Q: What does the starting design look like on its target? The binder is an antibody Fv, and the target is a colicin D immunity protein domain-containing protein from Rhodococcus.

Target: MSAIGRAAEQALIFIPTIEAFVDGRNNADVFEKAYLRLVKRTPGILEREVSEIVNGLFGDVDAYVAEDRLRGDDDLDAGQLLTCATAALVKLRQLSRDG

Starting design: VH: QVQLVQSGAEVKKPGASVKVSCKGSGYIFLASRVHWVRQAPGQRLEWIGEILLLLRATKYNQKFKGRVTLTVDISASTAYMELSSLRSEDTAVYYCARMSLLVGLFLDIWGQGTLVTVSS VL: DVVMTQSPLSLPVTPGEPASISCRSSQSLLDDLGDNYLNWYLQKPGQSPQLLIYGASNRFSGVPDRFSGSGSGTDFTLKISRVEAEDVGVYYCMQSLQLPYTFGQGTKVEIK

This is the structural model for those sequences.
């Protein structure tokens, strides 16, 4: 199987969890926990194109702070996290189609 | 409408192997983790292992390490569990189930079960 | 392995009456985010297990509201507010915090 084919299959692993947040089925707090669990339980042998998207979103999730009073200038609120997740979803969908 | 359909009952002799199939549908199934659980007569449920289908990534209960192999045929949307060097105490119903990653990490969809009988 | 202990192991009930099942774990099932990795299943006669409660207290989709779960850490309870004939079967708790995942012995609920 080609690297493109592997990346397309790997992208599919992450899409359902991110879709649930982007579509409003899960709120940001539920998404944060689900995404962290997914990343922790997924082996680190991903193709570069997938790994870069997944790790980028991991960083965004790590920067998310739910409570306004605890949030610093470099932290994300739920709306900003939604923007990041939407961008990651678009990129992962593109990769899943290229296979 | 997610449904897991398993292969039929098997009768095996000690020392043989058995391969049980678990067919799902749709990309949501293939993106998921499939777990295998067994239940010997009159016994509690026992976790065997898991496979993340698209990565073919496995984890096994150490009790079964070396005897169990979990695999997948992506084009057939089918997961497999193979158990080798069968003993009479391997007589059980074998289930496949899909894991959800929400709160509690739970098995939300179960196959109908496959009876494997190991007898001399 | 985390040991899961259920009580009672047999629970004859009269239809319309409440039922309560206890599950204890040998180790805390709380993770560092405050979530309990404790799930409840029902295995009806001749059927595969079906999920009732996840994360100690969350009712799975389609499960009647007469089922409720409570507890945290090491002590958990499943309650059926009014038992119906269709509720007969064996109830199992399961922990999913540590590998290998482990189940309780089961509690057989039957109509007397």
């Amino acid at each position: 199987m080609s690297a493109i084919g592997r990346a397309a299959e790997q992208a599919l692993i992450f899409i359902p969890t991110i879709e649930a947040f982007v579509d409003g089925r899960n709120n940001a707090d539920v998404f944060e926990k689900a995404y962290l669990r997914l990343v922790k339980r997924t082996p680190g042998i991903l193709e570069r194109e997938v790994s870069e998207i997944v790790n980028g979103l991991f960083g965004d999730v790590d920067a998310y702070v739910a409570e306004d009073r605890l949030r610093g200038d470099d932290d994300l609120d739920a709306g900003q996290l939604l923007t990041c997740a939407t961008a990651a979803l678009v990129k992962l969908r593109q990769l899943s189609r290229d296979g | 409408q997610v449904q897991l359909v398993q292969s039929g009952a098997e009768v095996k002799k000690p020392g043989a192997s058995v391969k049980v199939s678990c067919k799902g549908s749709g990309y949501i199934f293939l993106a998921s983790r499939v777990h295998w659980v067994r239940q010997a007569p009159g016994q509690r449920l026992e976790w065997i292992g898991e496979i993340l289908l698209l990565l073919r990534a496995t984890k096994y209960n150490q009790k079964f390490k070396g005897r169990v192999t979990l695999t997948v045929d992506i084009s057939a949307s089918t997961a497999y569990m193979e158990l080798s060097s069968l003993r009479s105490e391997d007589t059980a119903v074998y289930y496949c189930a899909r894991m959800s990653l929400l709160v509690g990490l739970f098995l939300d969809i179960w196959g109908q079960g496959t009876l494997v009988t190991v007898s001399s | 392995d985390v040991v899961m202990t259920q009580s009672p192991l047999s629970l004859p009930v009269t239809p319309g009456e409440p039922a309560s099942i206890s599950c204890r774990s040998s180790q805390s099932l709380l993770d560092d985010l405050g979530d309990n990795y404790l799930n409840w299943y029902l295995q009806k006669p001749g059927q595969s297990p079906q999920l009732l409660i996840y994360g100690a207290s969350n009712r799975f989709s389609g499960v009647p509201d007469r089922f409720s779960g409570s507890g945290s850490g090491t002590d958990f309870t499943l309650k059926i507010s009014r038992v119906e004939a269709e509720d007969v079967g064996v109830y199992y708790c399961m922990q999913s915090l540590q590998l290998p995942y482990t189940f309780g012995q089961g509690t057989k609920v039957e109509i007397k």

A: Every structure here is predicted, and every binding outcome is computed from those structures rather than measured. Residues are numbered sequentially along each chain.

Heavy Leu52, Leu54 and Leu55 gather around target Ile13 on one helix. On another, target Arg41 meets heavy Arg33 and Glu50, while target Lys33 and Arg37 face aspartates in the light chain's CDR-L1 loop.

Q: The first variant changes heavy glutamate 50 to glycine, heavy leucine 54 to tryptophan and heavy leucine 102 to tyrosine. What happens?

A: Heavy Glu50 forms a salt bridge with target Arg41, heavy Leu54 rests on target Glu9, Leu12 and Ile13, and heavy Leu102 grazes target Asn26, Val30 and Arg37. Computed binding goes down, and no reliable pose emerges. Losing the salt bridge may contribute, but the three edits cannot be separated.

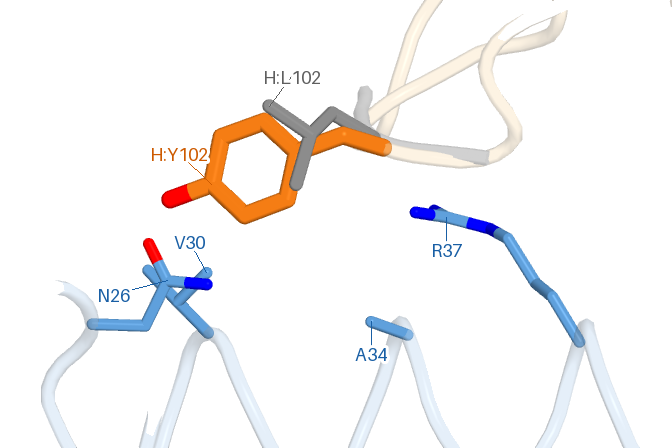
Heavy leucine 102 to tyrosine, laid onto the earlier pose near target Asn26, Val30 and Arg37, with the old side chain gray, the new one orange and target residues blue. Each close-up shows one of several predicted models, with close polar atoms joined by dashes; some don't hold up in repeat predictions, and the text doesn't count them.

Q: What about heavy arginine 33 to phenylalanine?

A: This CDR-H1 arginine lies against target Arg41 and hydrogen-bonds to its backbone, bringing two positive charges close. The predicted gain is large, and this becomes the working design. Phenylalanine keeps the packing, and relief from repulsion probably outweighs the lost hydrogen bond.

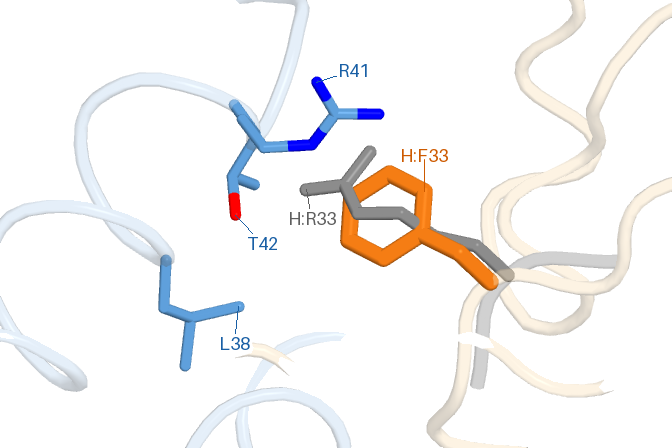
Heavy arginine 33 to phenylalanine, beside target Leu38, Arg41 and Thr42.

Q: And heavy alanine 31 to methionine, with heavy glutamate 50 to tryptophan and light tyrosine 37 to tryptophan?

A: The alanine touches target Pro16, the glutamate pairs with target Arg41, and the tyrosine hydrogen-bonds to target Arg37. This variant comes out far behind in the prediction, without a dependable pose. Crowding from three larger side chains and the missing salt bridge are both plausible causes.

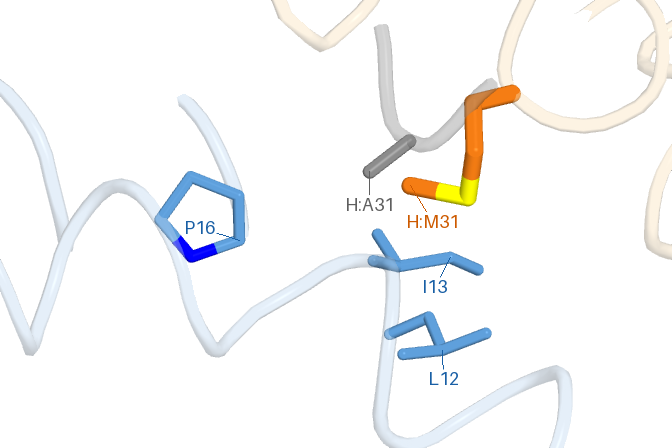
Heavy alanine 31 to methionine, near target Leu12, Ile13 and Pro16.

Q: How does light tyrosine 37 to leucine fare?

A: It gives up that hydrogen bond from CDR-L1 to target Arg37. Computed binding goes up, and the edit joins the working design. The leucine only brushes the arginine, but heavy Leu105 now packs against it, so the smaller side chain may let its neighbors settle closer.

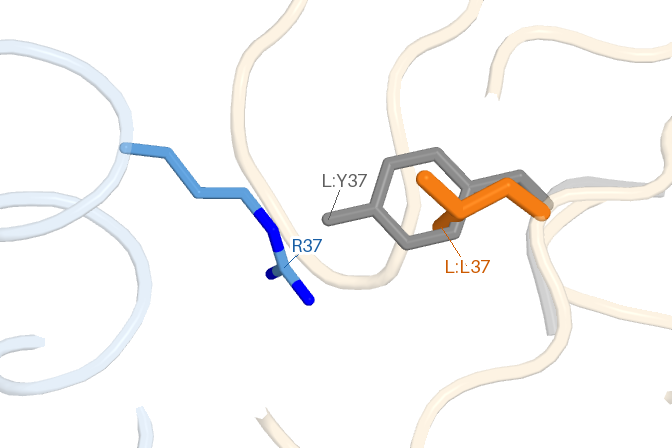
Light tyrosine 37 to leucine, beside target Arg37.

Q: What does heavy glutamate 50 to arginine do?

A: It reverses the charge of target Arg41's partner in CDR-H2. The result is a large predicted loss. The binder takes a different pose, with heavy Arg50 hydrogen-bonding to the backbone of target Asp23. Repulsion in place of attraction likely disfavors the original arrangement.

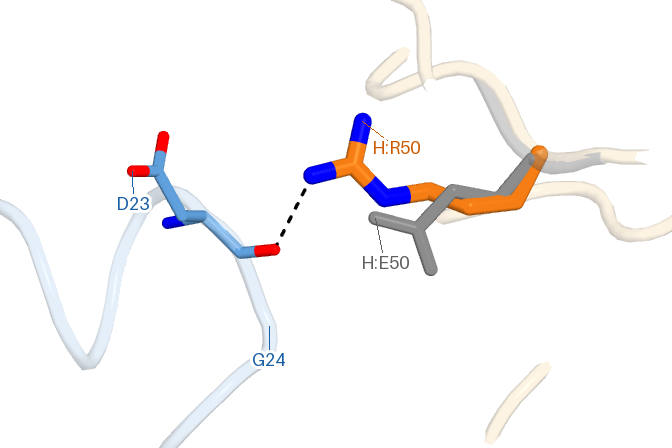
Heavy glutamate 50 to arginine near target Asp23 and Gly24, with the old binder laid onto the new pose.

Q: Suppose the edits are heavy phenylalanine 33 to glutamine, heavy glutamate 50 to glutamine and heavy alanine 57 to lysine?

A: The first two positions engage target Arg41, and the alanine sits on target Pro43. Computed binding falls sharply, and the pose is too uncertain to read. Disturbing two of the arginine's partners could explain it, though the lysine may also hurt.

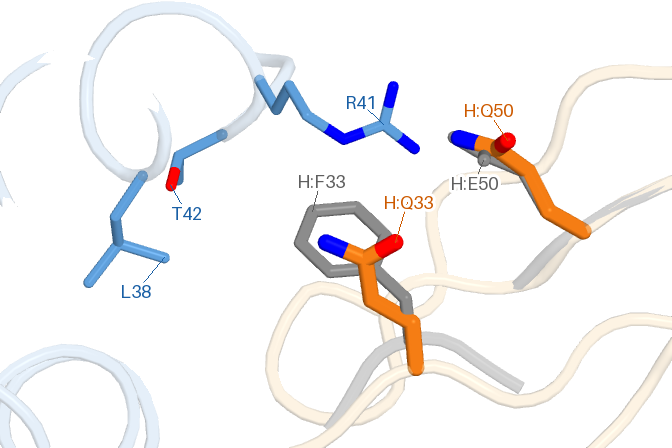
Heavy phenylalanine 33 to glutamine and heavy glutamate 50 to glutamine, laid onto the earlier pose near target Leu38, Arg41 and Thr42.

Q: What about heavy tyrosine 27 to leucine, heavy histidine 35 to glutamine and heavy glycine 104 to glutamine?

A: The tyrosine covers target Leu12, Ile15 and Pro16, while the histidine and glycine skim target Arg41 and Arg37, respectively. The prediction is about level, so the working design stays. The leucine still reaches target Leu12 and Pro16, and both glutamines remain marginal. Gains and losses elsewhere appear to cancel.

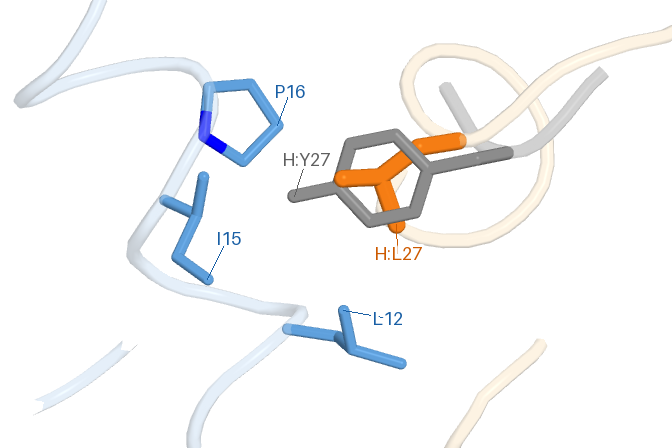
Heavy tyrosine 27 to leucine, beside target Leu12, Ile15 and Pro16.

Q: And light tyrosine 101 to tryptophan?

A: This CDR-L3 tyrosine hydrogen-bonds to target Arg41. The variant comes out ahead in the prediction and is carried forward. Tryptophan itself hardly reaches the arginine, so the benefit may be indirect: heavy Met99 now packs against target Arg41, heavy Leu102 against target Thr17 and light Asp35 against target Lys33, although some other contacts disappear.

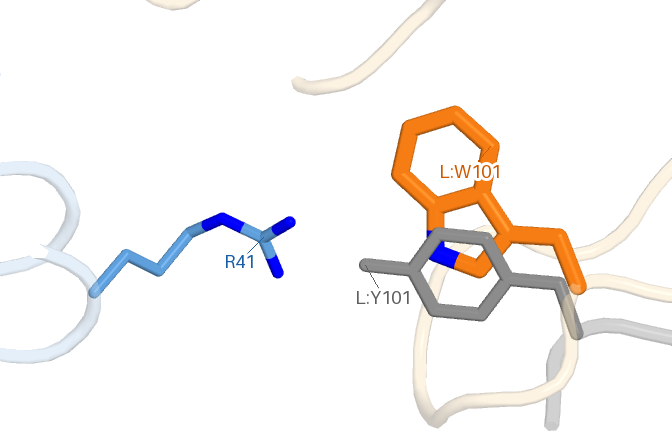
Light tyrosine 101 to tryptophan, near target Arg41.

Q: What comes of heavy methionine 99 to aspartate?

A: The methionine, in CDR-H3, leans on target Arg41. Computed binding is essentially unchanged, and the edit is not kept. Aspartate makes a salt bridge with that arginine, perhaps just repaying the lost packing and the cost of taking a charge out of water.

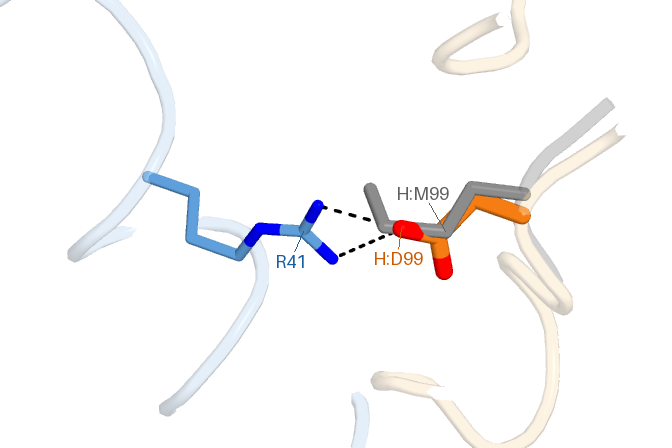
Heavy methionine 99 to aspartate, beside target Arg41.

Q: How about light aspartate 31 to asparagine?

A: This CDR-L1 aspartate has a salt bridge to target Arg37. The predicted loss is large. Asparagine finds no stable target contact, and neighboring light Leu33 and Asp35 lose packing. Though similar in shape, it seems to surrender the charge attraction and supply nothing in return.

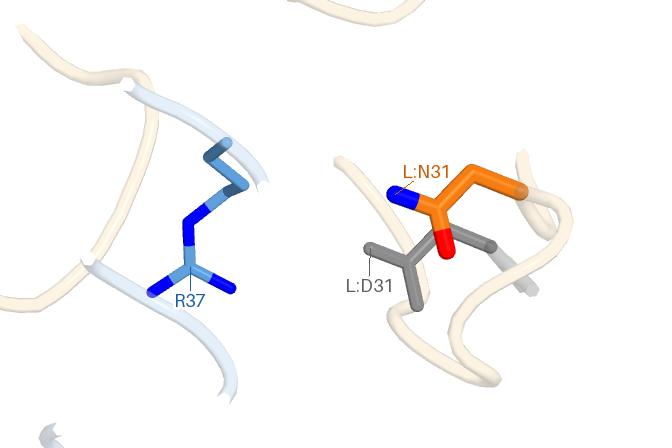
Light aspartate 31 to asparagine, near target Arg37.

Q: And heavy leucine 102 to histidine?

A: This CDR-H3 leucine touches target Thr17 and has a backbone hydrogen bond with target Asn26. Computed binding goes down. Histidine retains the bond but packs against target Ala20 instead. A polar ring may fit this spot less well than a nonpolar side chain.

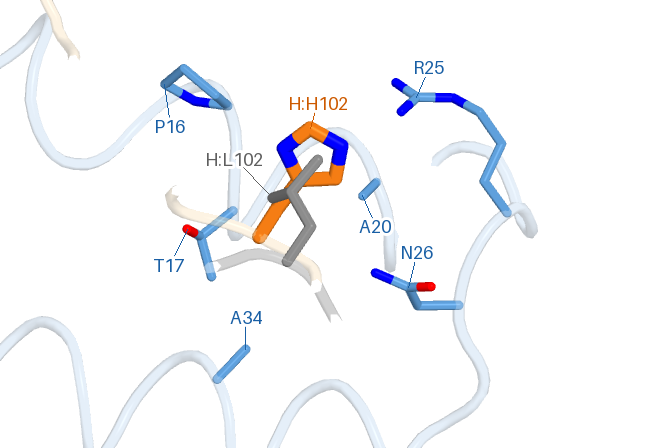
Heavy leucine 102 to histidine, among target Thr17, Ala20 and Asn26.

Q: What happens with light aspartate 31 to tryptophan?

A: Again the salt bridge to target Arg37 is removed. The variant roughly ties in the prediction, and the working design keeps aspartate. Tryptophan lies against target Lys33 and Arg37, and heavy Leu101 and Gly104 gain backbone hydrogen bonds to that arginine. These contacts probably compensate for the charge in a way asparagine cannot.

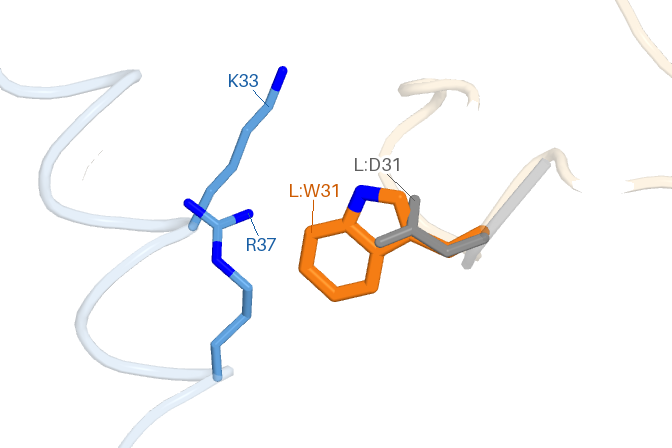
Light aspartate 31 to tryptophan, beside target Lys33 and Arg37.

Q: What about heavy leucine 54 to alanine, heavy methionine 99 to glutamate and heavy leucine 101 to alanine?

A: Heavy Leu54 contacts target Glu9, Leu12 and Ile13, heavy Met99 meets target Arg41, and heavy Leu101 meets target Leu38. Together the edits give a predicted gain, and all three enter the working design.

Heavy Ala54 still touches target Ile13, and heavy Glu99 forms a salt bridge with target Arg41. Heavy Ala101 sits on target Pro16, with a backbone hydrogen bond to target Thr17. CDR-H1 contacts shift too, as heavy Ile28 and Leu30 pick up target Leu12. Smaller side chains may let the loops reseat, but no single edit can take the credit.

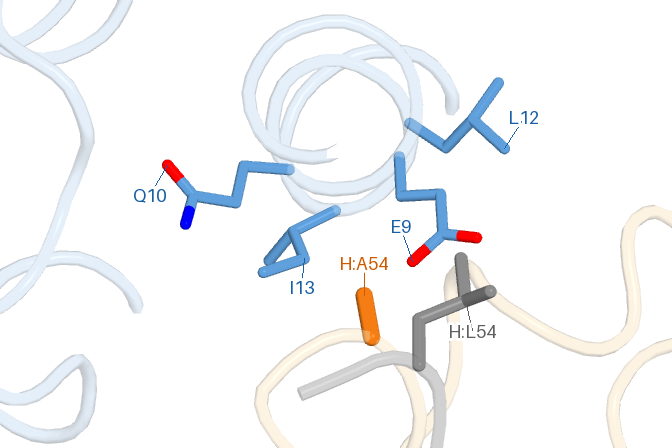
Heavy leucine 54 to alanine, near target Glu9, Leu12 and Ile13.

Q: And light aspartate 32 to alanine?

A: The aspartate pairs with target Lys40 from CDR-L1. Computed binding holds about steady, and the working design is unchanged. Alanine makes no lasting target contact, suggesting this salt bridge adds little, perhaps because water satisfies both charges nearly as well.

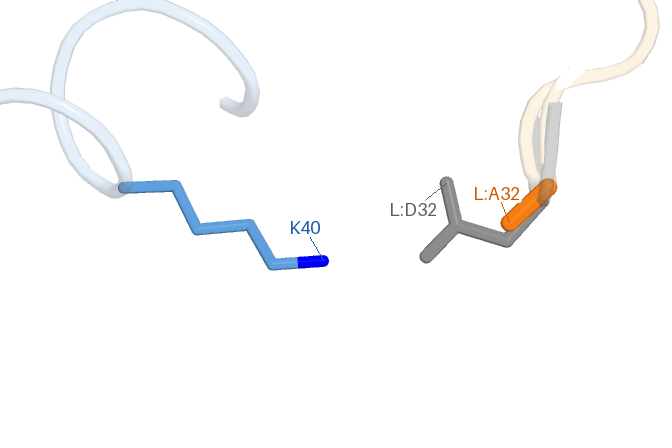
Light aspartate 32 to alanine, near target Lys40.

Q: How does heavy phenylalanine 33 to glutamate compare?

A: The ring rests against target Arg41. Its replacement comes out far behind in the prediction. The new glutamate forms a salt bridge with the arginine, but heavy Glu50 loses its own. With heavy Glu99 also there, the acids probably compete and repel each other.

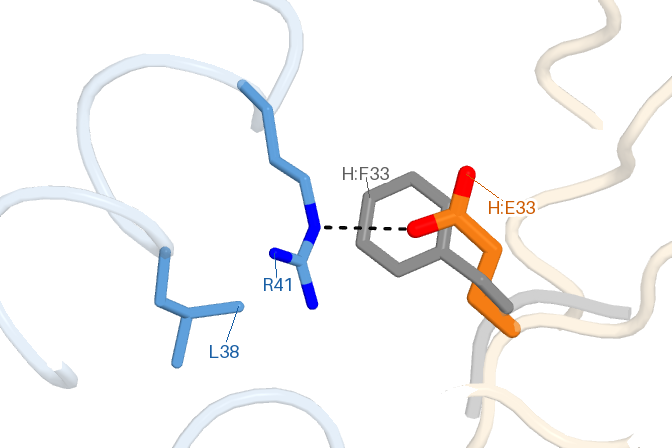
Heavy phenylalanine 33 to glutamate, beside target Leu38 and Arg41.

Q: What about heavy leucine 52 to tyrosine?

A: This CDR-H2 leucine packs against target Ile13. The edit brings a predicted loss. Tyrosine keeps that contact, reaches target Thr42 and Pro43, and hydrogen-bonds to the threonine, so the contacts do not explain the result.

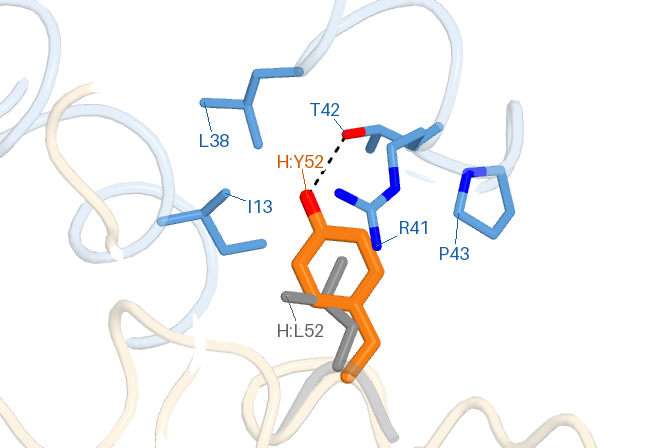
Heavy leucine 52 to tyrosine, among target Ile13, Thr42 and Pro43.

Q: And heavy glutamate 99 to tyrosine?

A: The glutamate is salt-bridged to target Arg41. Computed binding drops. Tyrosine packs against the arginine, while heavy Ala101 and Leu102 lose their packing on target Pro16 and Ala20. Since methionine and aspartate are about even here, the bulky ring disturbing CDR-H3 may matter as well as the lost charge.

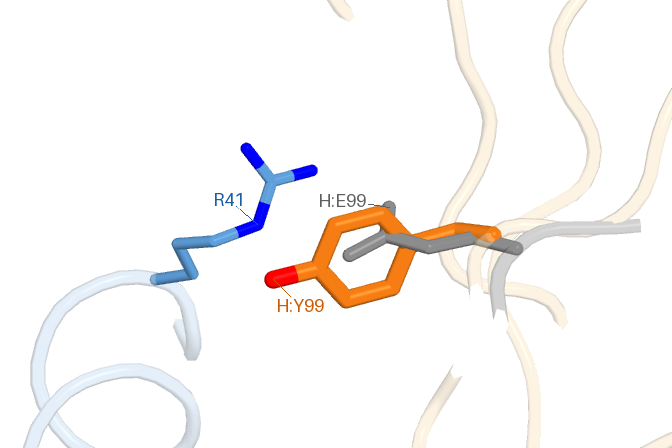
Heavy glutamate 99 to tyrosine, beside target Arg41.

Q: What does light aspartate 35 to tyrosine do?

A: This CDR-L1 aspartate lies against target Lys33 and Arg37, forming salt bridges with both. The variant falls behind in the prediction. Tyrosine keeps only packing against the lysine, and light Leu33 loses contacts too. A compact acid likely serves the two positive groups better than a neutral ring.

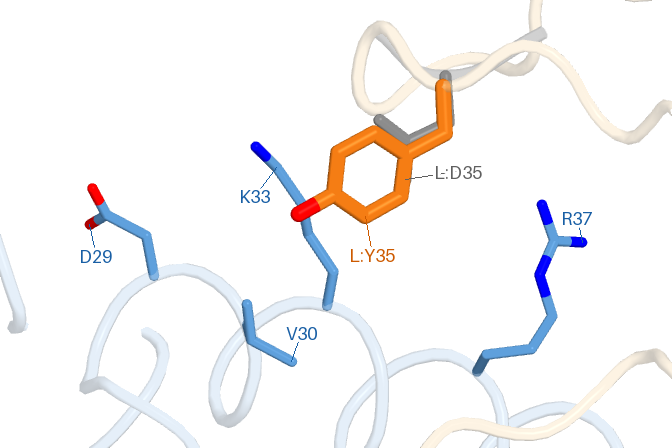
Light aspartate 35 to tyrosine, near target Val30, Lys33 and Arg37.

Q: Which design ranks highest overall?

A: The working design, which is far ahead of the start in the prediction and has a confidently modelled interface. Its heavy edits are arginine 33 to phenylalanine, leucine 54 to alanine, methionine 99 to glutamate and leucine 101 to alanine. Its light edits are tyrosine 37 to leucine and tyrosine 101 to tryptophan.

Final design: VH: QVQLVQSGAEVKKPGASVKVSCKGSGYIFLASFVHWVRQAPGQRLEWIGEILLALRATKYNQKFKGRVTLTVDISASTAYMELSSLRSEDTAVYYCARESALVGLFLDIWGQGTLVTVSS VL: DVVMTQSPLSLPVTPGEPASISCRSSQSLLDDLGDNLLNWYLQKPGQSPQLLIYGASNRFSGVPDRFSGSGSGTDFTLKISRVEAEDVGVYYCMQSLQLPWTFGQGTKVEIK

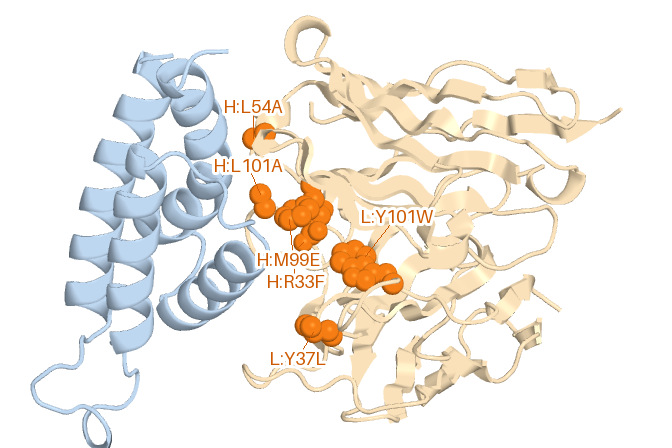
The whole final complex, with the target pale blue, the binder pale orange and side chains that differ from the start as orange spheres.

Q: So what does this target want from a binder?

A: The predictions favor a mix of acids and nonpolar packing around its two central arginines. For target Arg41, that means glutamate at heavy 50 and uncharged phenylalanine at heavy 33, with glutamate preferred to tyrosine at heavy 99. For target Arg37 and nearby Lys33, it means aspartate at light 35 and either aspartate or a well-packed tryptophan at light 31. Light Leu37 and Trp101 seem to help by letting other residues pack.

Along target Leu12, Ile13, Pro16 and Ala20, the favored design uses small or medium nonpolar side chains, including heavy Leu52, Ala54, Ala101 and Leu102.

The predictions argue against either charge at heavy 33, arginine at heavy 50, asparagine at light 31, histidine at heavy 102, and tyrosine at heavy 52, heavy 99 or light 35. An added salt bridge or hydrogen bond does not by itself raise computed binding, so each is best judged alongside what happens to its neighbors.